# Fitting a minibinder to the helices and strand edges of a DUF5678 protein

The site on this bacterial DUF5678 domain-containing protein poses a mixed chemical problem: aromatic and aliphatic side chains need shelter from water, while the strand edges beside them need hydrogen-bond partners. All structures and binding effects described here were computed, and none was measured.

Target sequence: MLEKEFKYFVEHQQELVKKYEGKFIVLVEEELVGVYDTIEIAYTKSVEKYEPGTFFIQKCLPGKEAYTQTFNSRVIFA

Starting binder: SLEEVARRVAEFIKYLVEVSEEEGISQETVFSVDGITYEVDFEPEPDGPSRVTIEPIGDVSEEDAEFLQELFEEELQ

A model of the two together, with the target as the first chain:
Amino acid sequence: MLEKEFKYFVEHQQELVKKYEGKFIVLVEEELVGVYDTIEIAYTKSVEKYEPGTFFIQKCLPGKEAYTQTFNSRVIFA
Amino acid sequence: SLEEVARRVAEFIKYLVEVSEEEGISQETVFSVDGITYEVDFEPEPDGPSRVTIEPIGDVSEEDAEFLQELFEEELQ
């Protein structure tokens, strides 16, 4: 269930962000299939080409390297 | 069943949030499972509380959306 796509992003996060910082990438299985400027475009293009449940859209944002702080986790649902 | 799929989705989102929080990665993702599309928004904050927003979107009945929200709130506490 999309774990491959998420793990691919995490494994390649630094490389992907270096190339596409601030962009939305679309992952299918273990392949980058598209790069777009907005989430709306990424979604619209992906549903044209791929079946629901086969694609994962991720914004490429930098991680916090060598960052040692108390984690702040609160789960809030809309 | 919707419940079975939704529980698997919740487990995936828990994993996504846990890893994202540890790595300090913001999440703005959209994915679809079994005909339902989910938008997940997570923002880690080093100085304040992190926030996870989950929204089922698309052609989802009002009943199903309410069920999903209740299930996600329960599973992702």
């Amino acid at each position: 269930m999309l774990e491959k796509e998420f793990k691919y992003f995490v494994e390649h996060q630094q490389e992907l962000v270096k190339k596409y910082e601030g962009k939305f990438i679309v992952l299918v299985e273990e392949e980058l299939v598209g790069v777009y400027d907005t989430i709306e475009i990424a979604y619209t293009k992906s549903v044209e080409k791929y079946e629901p449940g086969t694609f994962f859209i991720q914004k490429c944002l930098p991680g916090k390297e060598a960052y040692t702080q108390t984690f702040n986790s609160r789960v809030i649902f809309a | 069943s919707l419940e079975e799929v939704a529980r698997r989705v919740a487990e995936f989102i828990k994993y996504l949030v846990e890893v994202s929080e540890e790595e300090g990665i913001s999440q703005e993702t959209v994915f679809s499972v079994d005909g339902i599309t989910y938008e997940v928004d997570f923002e880690p904050e080093p100085d304040g509380p992190s926030r996870v927003t989950i929204e089922p979107i698309g052609d989802v009945s009002e009943e199903d959306a309410e069920f999903l929200q209740e299930l996600f709130e329960e599973e992702l506490q």

The 77-residue binder laid helix 1 against target F6 and F56, paired strand 1 with target I57 and K59, and met the target's C-terminal stretch with strand 3 and helix 2. A script chose substitutions in the binder, and each variant was compared with the parent sequence, the best design up to that point.

## The two ends of the target and the binder's loops

R8F/L76I came out behind in the prediction. R8 in helix 1 had rested against target M1, and L76 in helix 2 against target V75. The variant could not be placed reliably, so the cost of replacing a charge with a ring could not be separated from that of putting a β-branched residue in a helix.

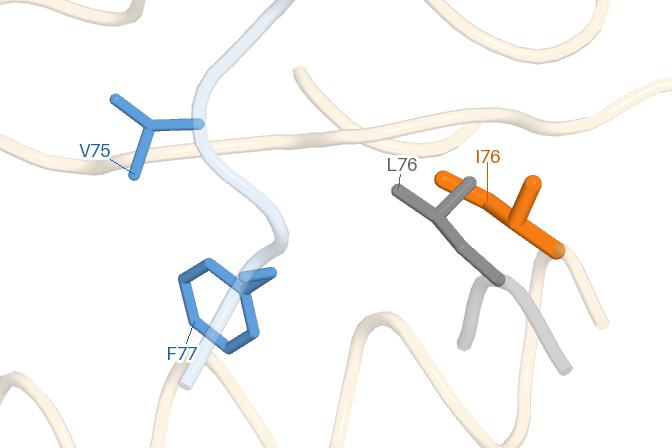
L76I beside target V75 and F77, with the old side chain gray, the new one orange and target residues blue. Here and below, any dashes link polar atoms that lie close in one sampled model; the discussion ignores those that don't recur across predictions.

With R8K/V52L, computed binding stayed about level. Lysine preserved the positive charge and the contact with target M1. In strand 3, where valine had only grazed the target, L52 met target V75 and formed a backbone hydrogen bond with target I76, while binder P46 lost target Y67. Neither substitution was kept.

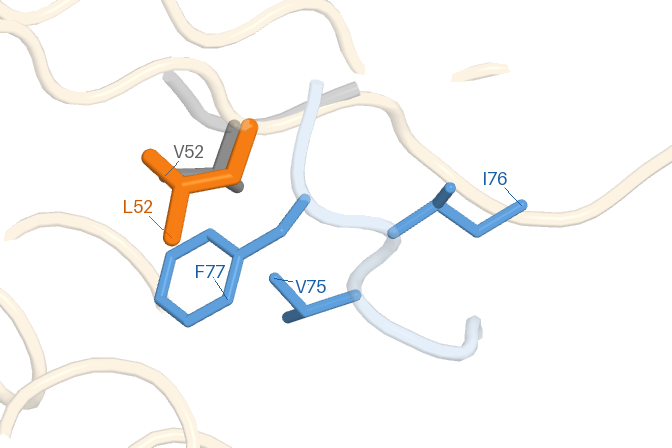
V52L with target V75, I76 and F77.

V52L alone was also expected to leave affinity essentially unchanged. This time leucine held no lasting contact, and binder E21, P46 and R51 lost theirs with target F71, Y67 and I76. Leucine therefore did not dependably tighten this part of the interface.

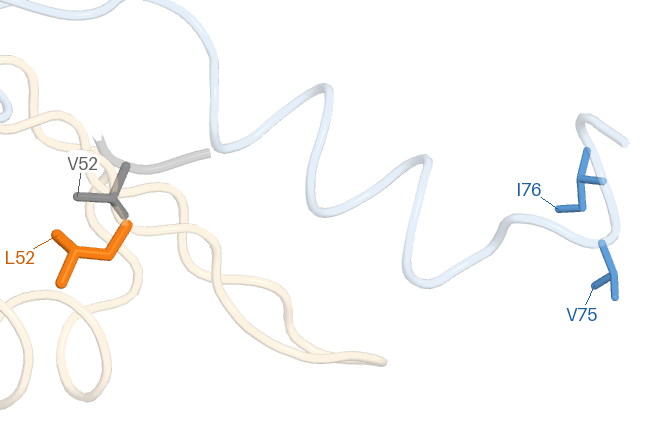
V52L near target V75 and I76.

P46K came out about even in the prediction. Lysine lay against target Y67 as the loop proline had, suggesting that this contact did not require a rigid ring.

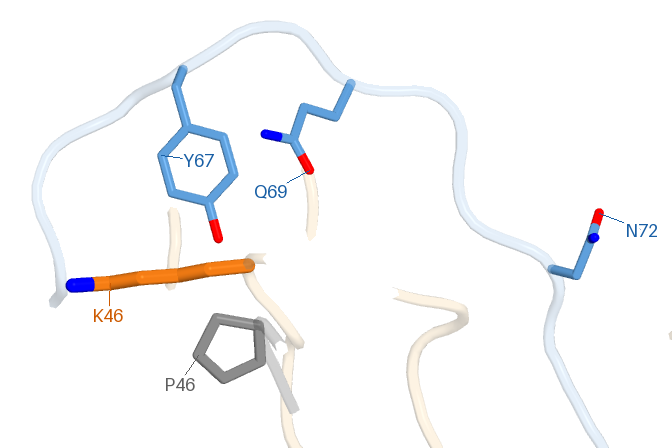
P46K with target Y67, Q69 and N72.

For G48S/L76M, computed binding hardly moved. Loop position 48 had no persistent target partner before or after, and methionine gave up leucine's contact with target V75. The binder shifted and also lost the E21, P46 and R51 contacts, which thus appeared dispensable. The starting design remained the parent sequence.

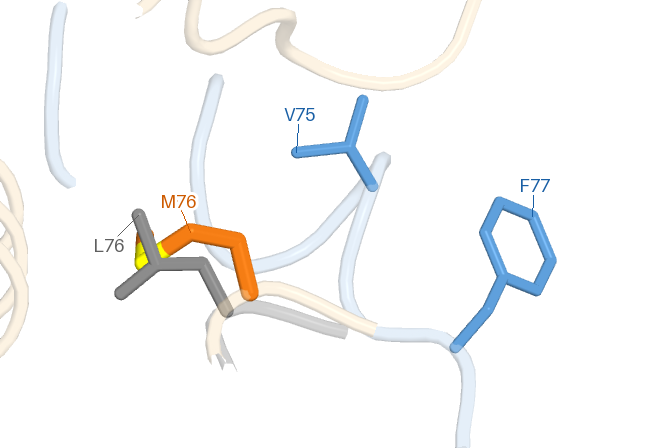
L76M near target V75 and F77.

## Helix 1 and the binder's sheet

F12I was expected to reduce affinity. In helix 1, phenylalanine had nestled among target L2, E3, F6 and F56, whereas isoleucine yielded no dependable bound structure. A smaller, branched side chain probably could not replace the broad ring in this aromatic cluster.

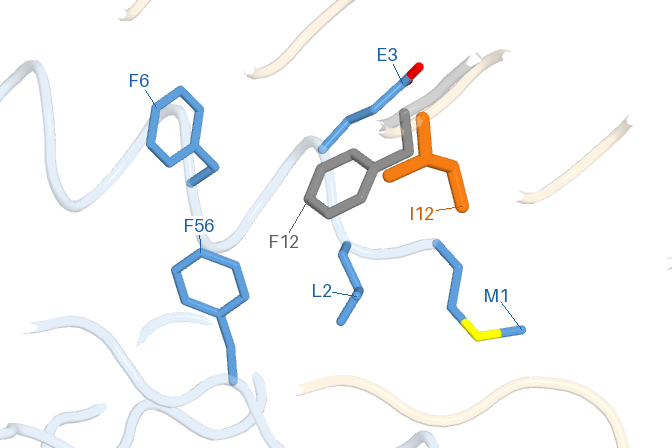
F12I among target M1, L2, E3, F6 and F56.

E21L/V30P lowered computed binding. E21 in helix 1 had touched target F71, while V30 in strand 1 had contacted target I39 and I57 and paired with the latter's backbone. The new arrangement was uncertain. Proline lacks an amide hydrogen and plausibly disrupted the pairing, though its effect was not isolated.

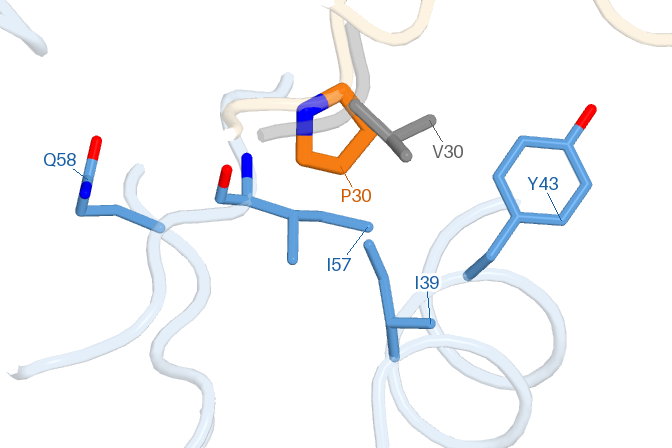
V30P laid onto the earlier design's pose, with target I39, Y43, I57 and Q58.

T37I made little predicted difference. The strand 2 threonine had hydrogen-bonded to target Y43; isoleucine, having no hydroxyl, kept only the packing, and binder R51 lost target I76. The hydrogen bond was apparently either minor or offset by the added nonpolar surface.

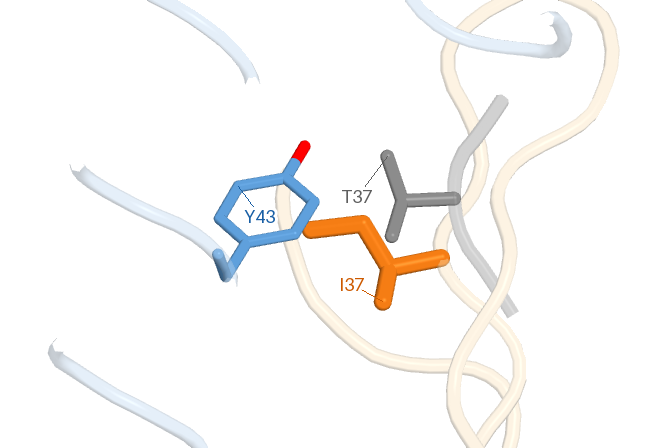
T37I beside target Y43.

V9I/V19A fell behind the parent sequence in the prediction. Within helix 1, V9 had merely brushed target M1, but V19 had covered target F6 and V10. No trustworthy complex emerged. Lost hydrophobic cover at position 19 was a reasonable explanation, although extra bulk at position 9 could also have contributed.

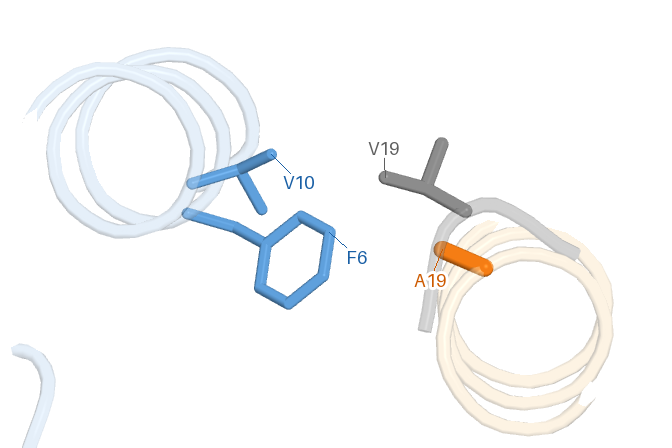
V19A with target F6 and V10.

P49E/V52W left expected affinity much as it was. Loop residue P49 had skimmed target N72, and V52 the target stretch from R74 to I76. Neither glutamate nor the large indole settled against the target, and binder E21 and R51 lost their contacts. As with leucine, more bulk at position 52 brought no evident benefit.

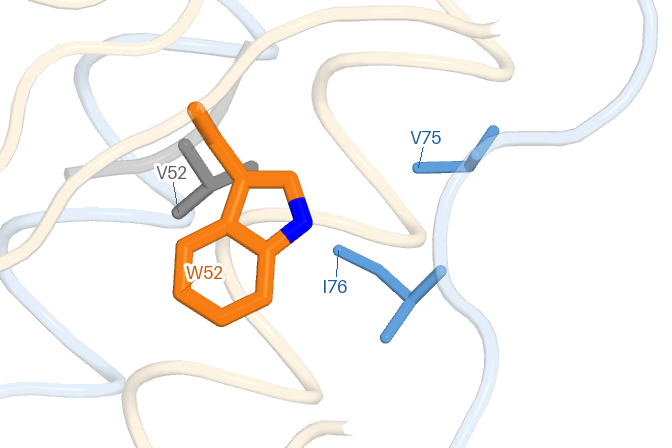
V52W near target V75 and I76.

With F12R/E28N, computed binding went down. Arginine put a charge where F12 had joined the aromatic cluster. In strand 1, E28 had lain against target F24 and held target K59 through both a backbone hydrogen bond and a salt bridge, which neutral asparagine cannot form. The pose was unresolved, and either substitution could have been responsible.

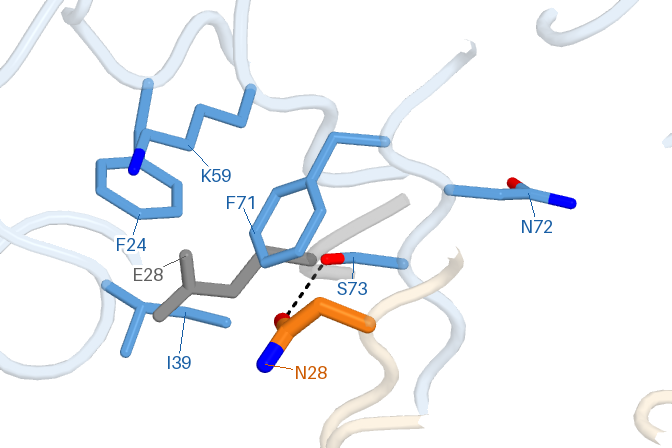
E28N with target F24, I39, K59, F71, N72 and S73.

## Around target F56 and Q58

L16M came out ahead in the prediction and became the parent sequence. Methionine in helix 1 touched the same target residues as leucine, F6 and F56, so its flexible, unbranched chain may simply have fitted the rings better. Elsewhere, binder P44 reached target K64, while hydrogen bonds from Q27 to target Q58 and from the S32 backbone to target G53 disappeared.

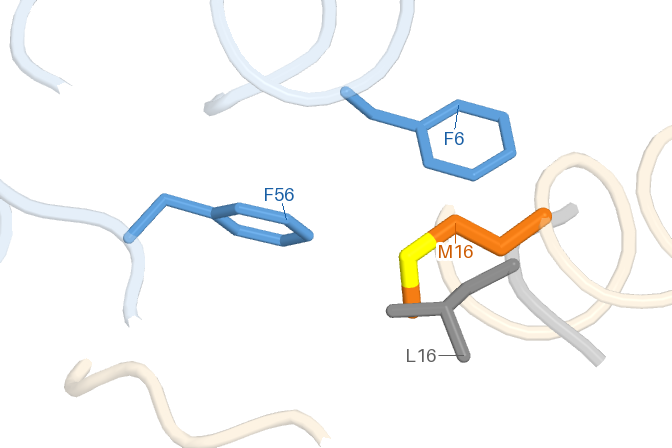
L16M against target F6 and F56.

T29N/V30L was expected to enhance affinity, and both strand 1 substitutions were carried forward. Asparagine retained threonine's contacts with target F56 and Q58 and added a hydrogen bond to the latter. Leucine preserved valine's packing and backbone pairing while extending to target Y43. Binder Q27 regained its bond to target Q58, and binder T37 lost its bond to target Y43. Better polar pairing, wider hydrophobic cover or both may have accounted for the gain.

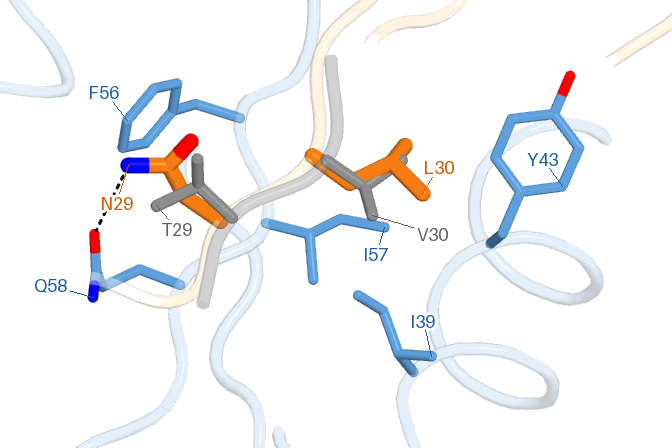
T29N and V30L with target I39, Y43, F56, I57 and Q58.

M16Y/T53L sent computed binding sharply down. M16 had fitted against target F6 and F56, whereas T53 in strand 3 had no regular target partner. The variant had no well-defined placement. A rigid tyrosine may have been too large for a space that accepted leucine and methionine, but a cost from T53L could not be excluded.

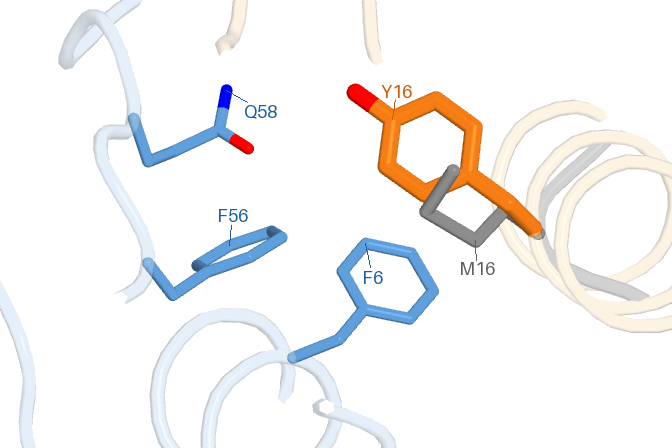
M16Y with target F6, F56 and Q58.

## The target's N-terminal helix and C-terminal strand

E23K/F42Y was expected to reduce affinity and was not kept. Lysine reversed a charge in helix 1 and leaned on target V10, which glutamate had only grazed. Position 42 in strand 2 made no sustained target contact with either ring. These contacts did not explain the decline.

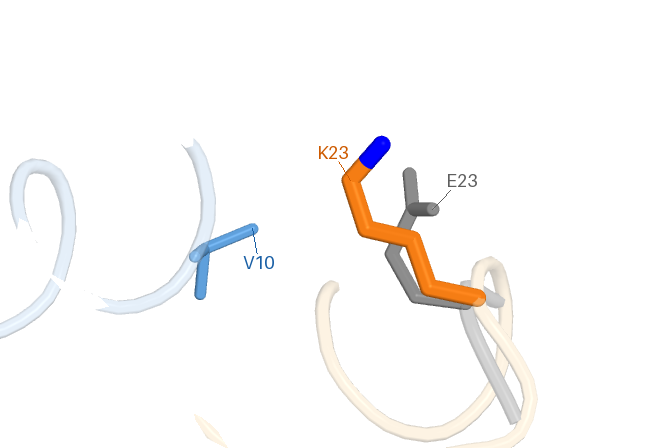
E23K near target V10, with the old binder laid onto the new pose.

E39I/E73R raised computed binding, and the pair entered the parent sequence. In strand 2, isoleucine made less contact with target I39 than glutamate had. In helix 2, previously unengaged position 73 now met target F77, and arginine's flat, cationic end generally suits aromatic rings. Binder F42, T53 and F72 also picked up contacts with target V75, A78 and F77, respectively. A closer fit around the target's C-terminus may have helped, but neither substitution was tested alone.

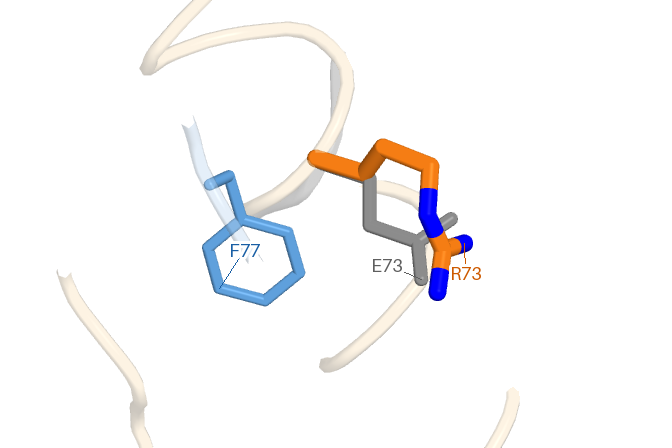
E73R beside target F77, with the old binder laid onto the new pose.

I25A came out far behind in the prediction. Isoleucine, in the loop after helix 1, had rested on target V10 and Q13; alanine scarcely reached the latter. The binder shifted, gaining a backbone hydrogen bond from E23 to target K64 but losing the E43 salt bridge to that lysine. Binder S26 and F42 also parted from target L61 and V75. The larger side chain seemed to anchor the binder's orientation.

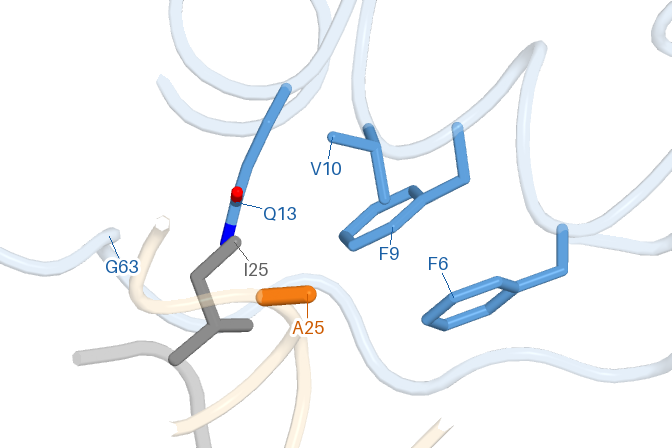
I25A with target F6, F9, V10, Q13 and G63.

With Y15F, computed binding went down. The helix 1 ring still contacted target E3, F6 and K7, although binder T53 lost target A78. Tyrosine's hydroxyl may have suited the charged neighbors, but no specific hydrogen bond accounted for the preference.

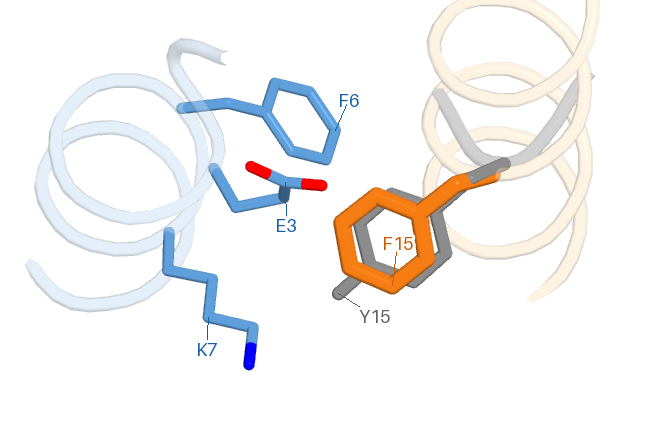
Y15F among target E3, F6 and K7.

Y15F/P46E was likewise expected to reduce affinity. Phenylalanine again kept tyrosine's partners, while glutamate retained only a glancing contact with target Y67 in place of proline's packing. Binder Q27 and I39 gained contacts with target F6 and I39, but binder V17 and F42 left target V75 and the E43 salt bridge to target K64 broke. Since Y15F had already fallen behind alone, the role of P46E remained unclear.

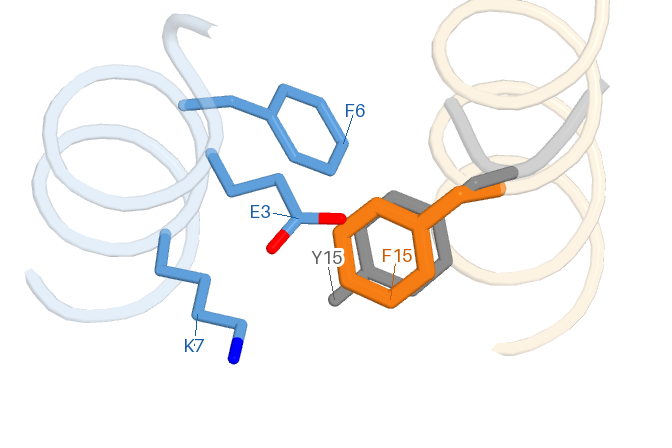
Y15F in the paired variant, with target E3, F6 and K7.

## The interface as a whole

The best design carried L16M/T29N/V30L/E39I/E73R. It came out far ahead of the start in the prediction, with a confidently modelled interface.

Final binder: SLEEVARRVAEFIKYMVEVSEEEGISQENLFSVDGITYIVDFEPEPDGPSRVTIEPIGDVSEEDAEFLQELFREELQ

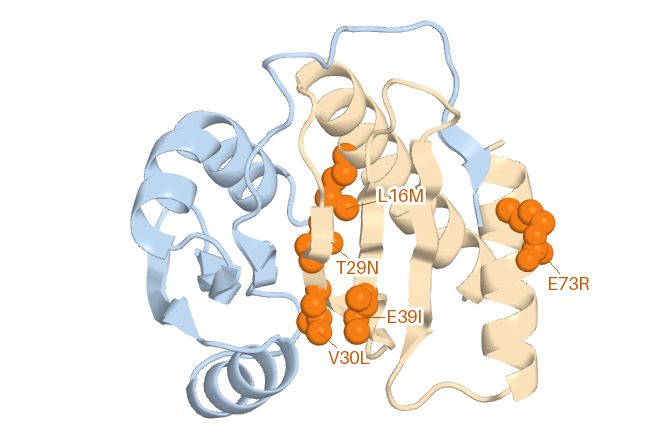
The final complex, with the target pale blue, the binder pale orange and side chains that differ from the start as orange spheres.

The predictions favored a closely fitted hydrophobic face over target F6, V10 and F56: phenylalanine at binder position 12, tyrosine at 15, flexible methionine at 16 and a substantial aliphatic anchor such as isoleucine at 25. Single substitutions supported each of these choices.

With less certainty, because the evidence came from pairs, they favored valine at binder position 19, an acid at 28 facing target K59, a hydrogen-bonding amide at 29 facing target Q58, and leucine at 30 with its backbone pairing intact. Arginine at 73, beside target F77, was favored together with isoleucine at 39.

The changes to avoid were shrinking binder residues 12 or 25 and removing the hydroxyl at 15, and probably also a charge at 12, a bulky ring at 16 or proline at 30. Binder positions 37, 46 and 52 tolerated some variation without any predicted gain.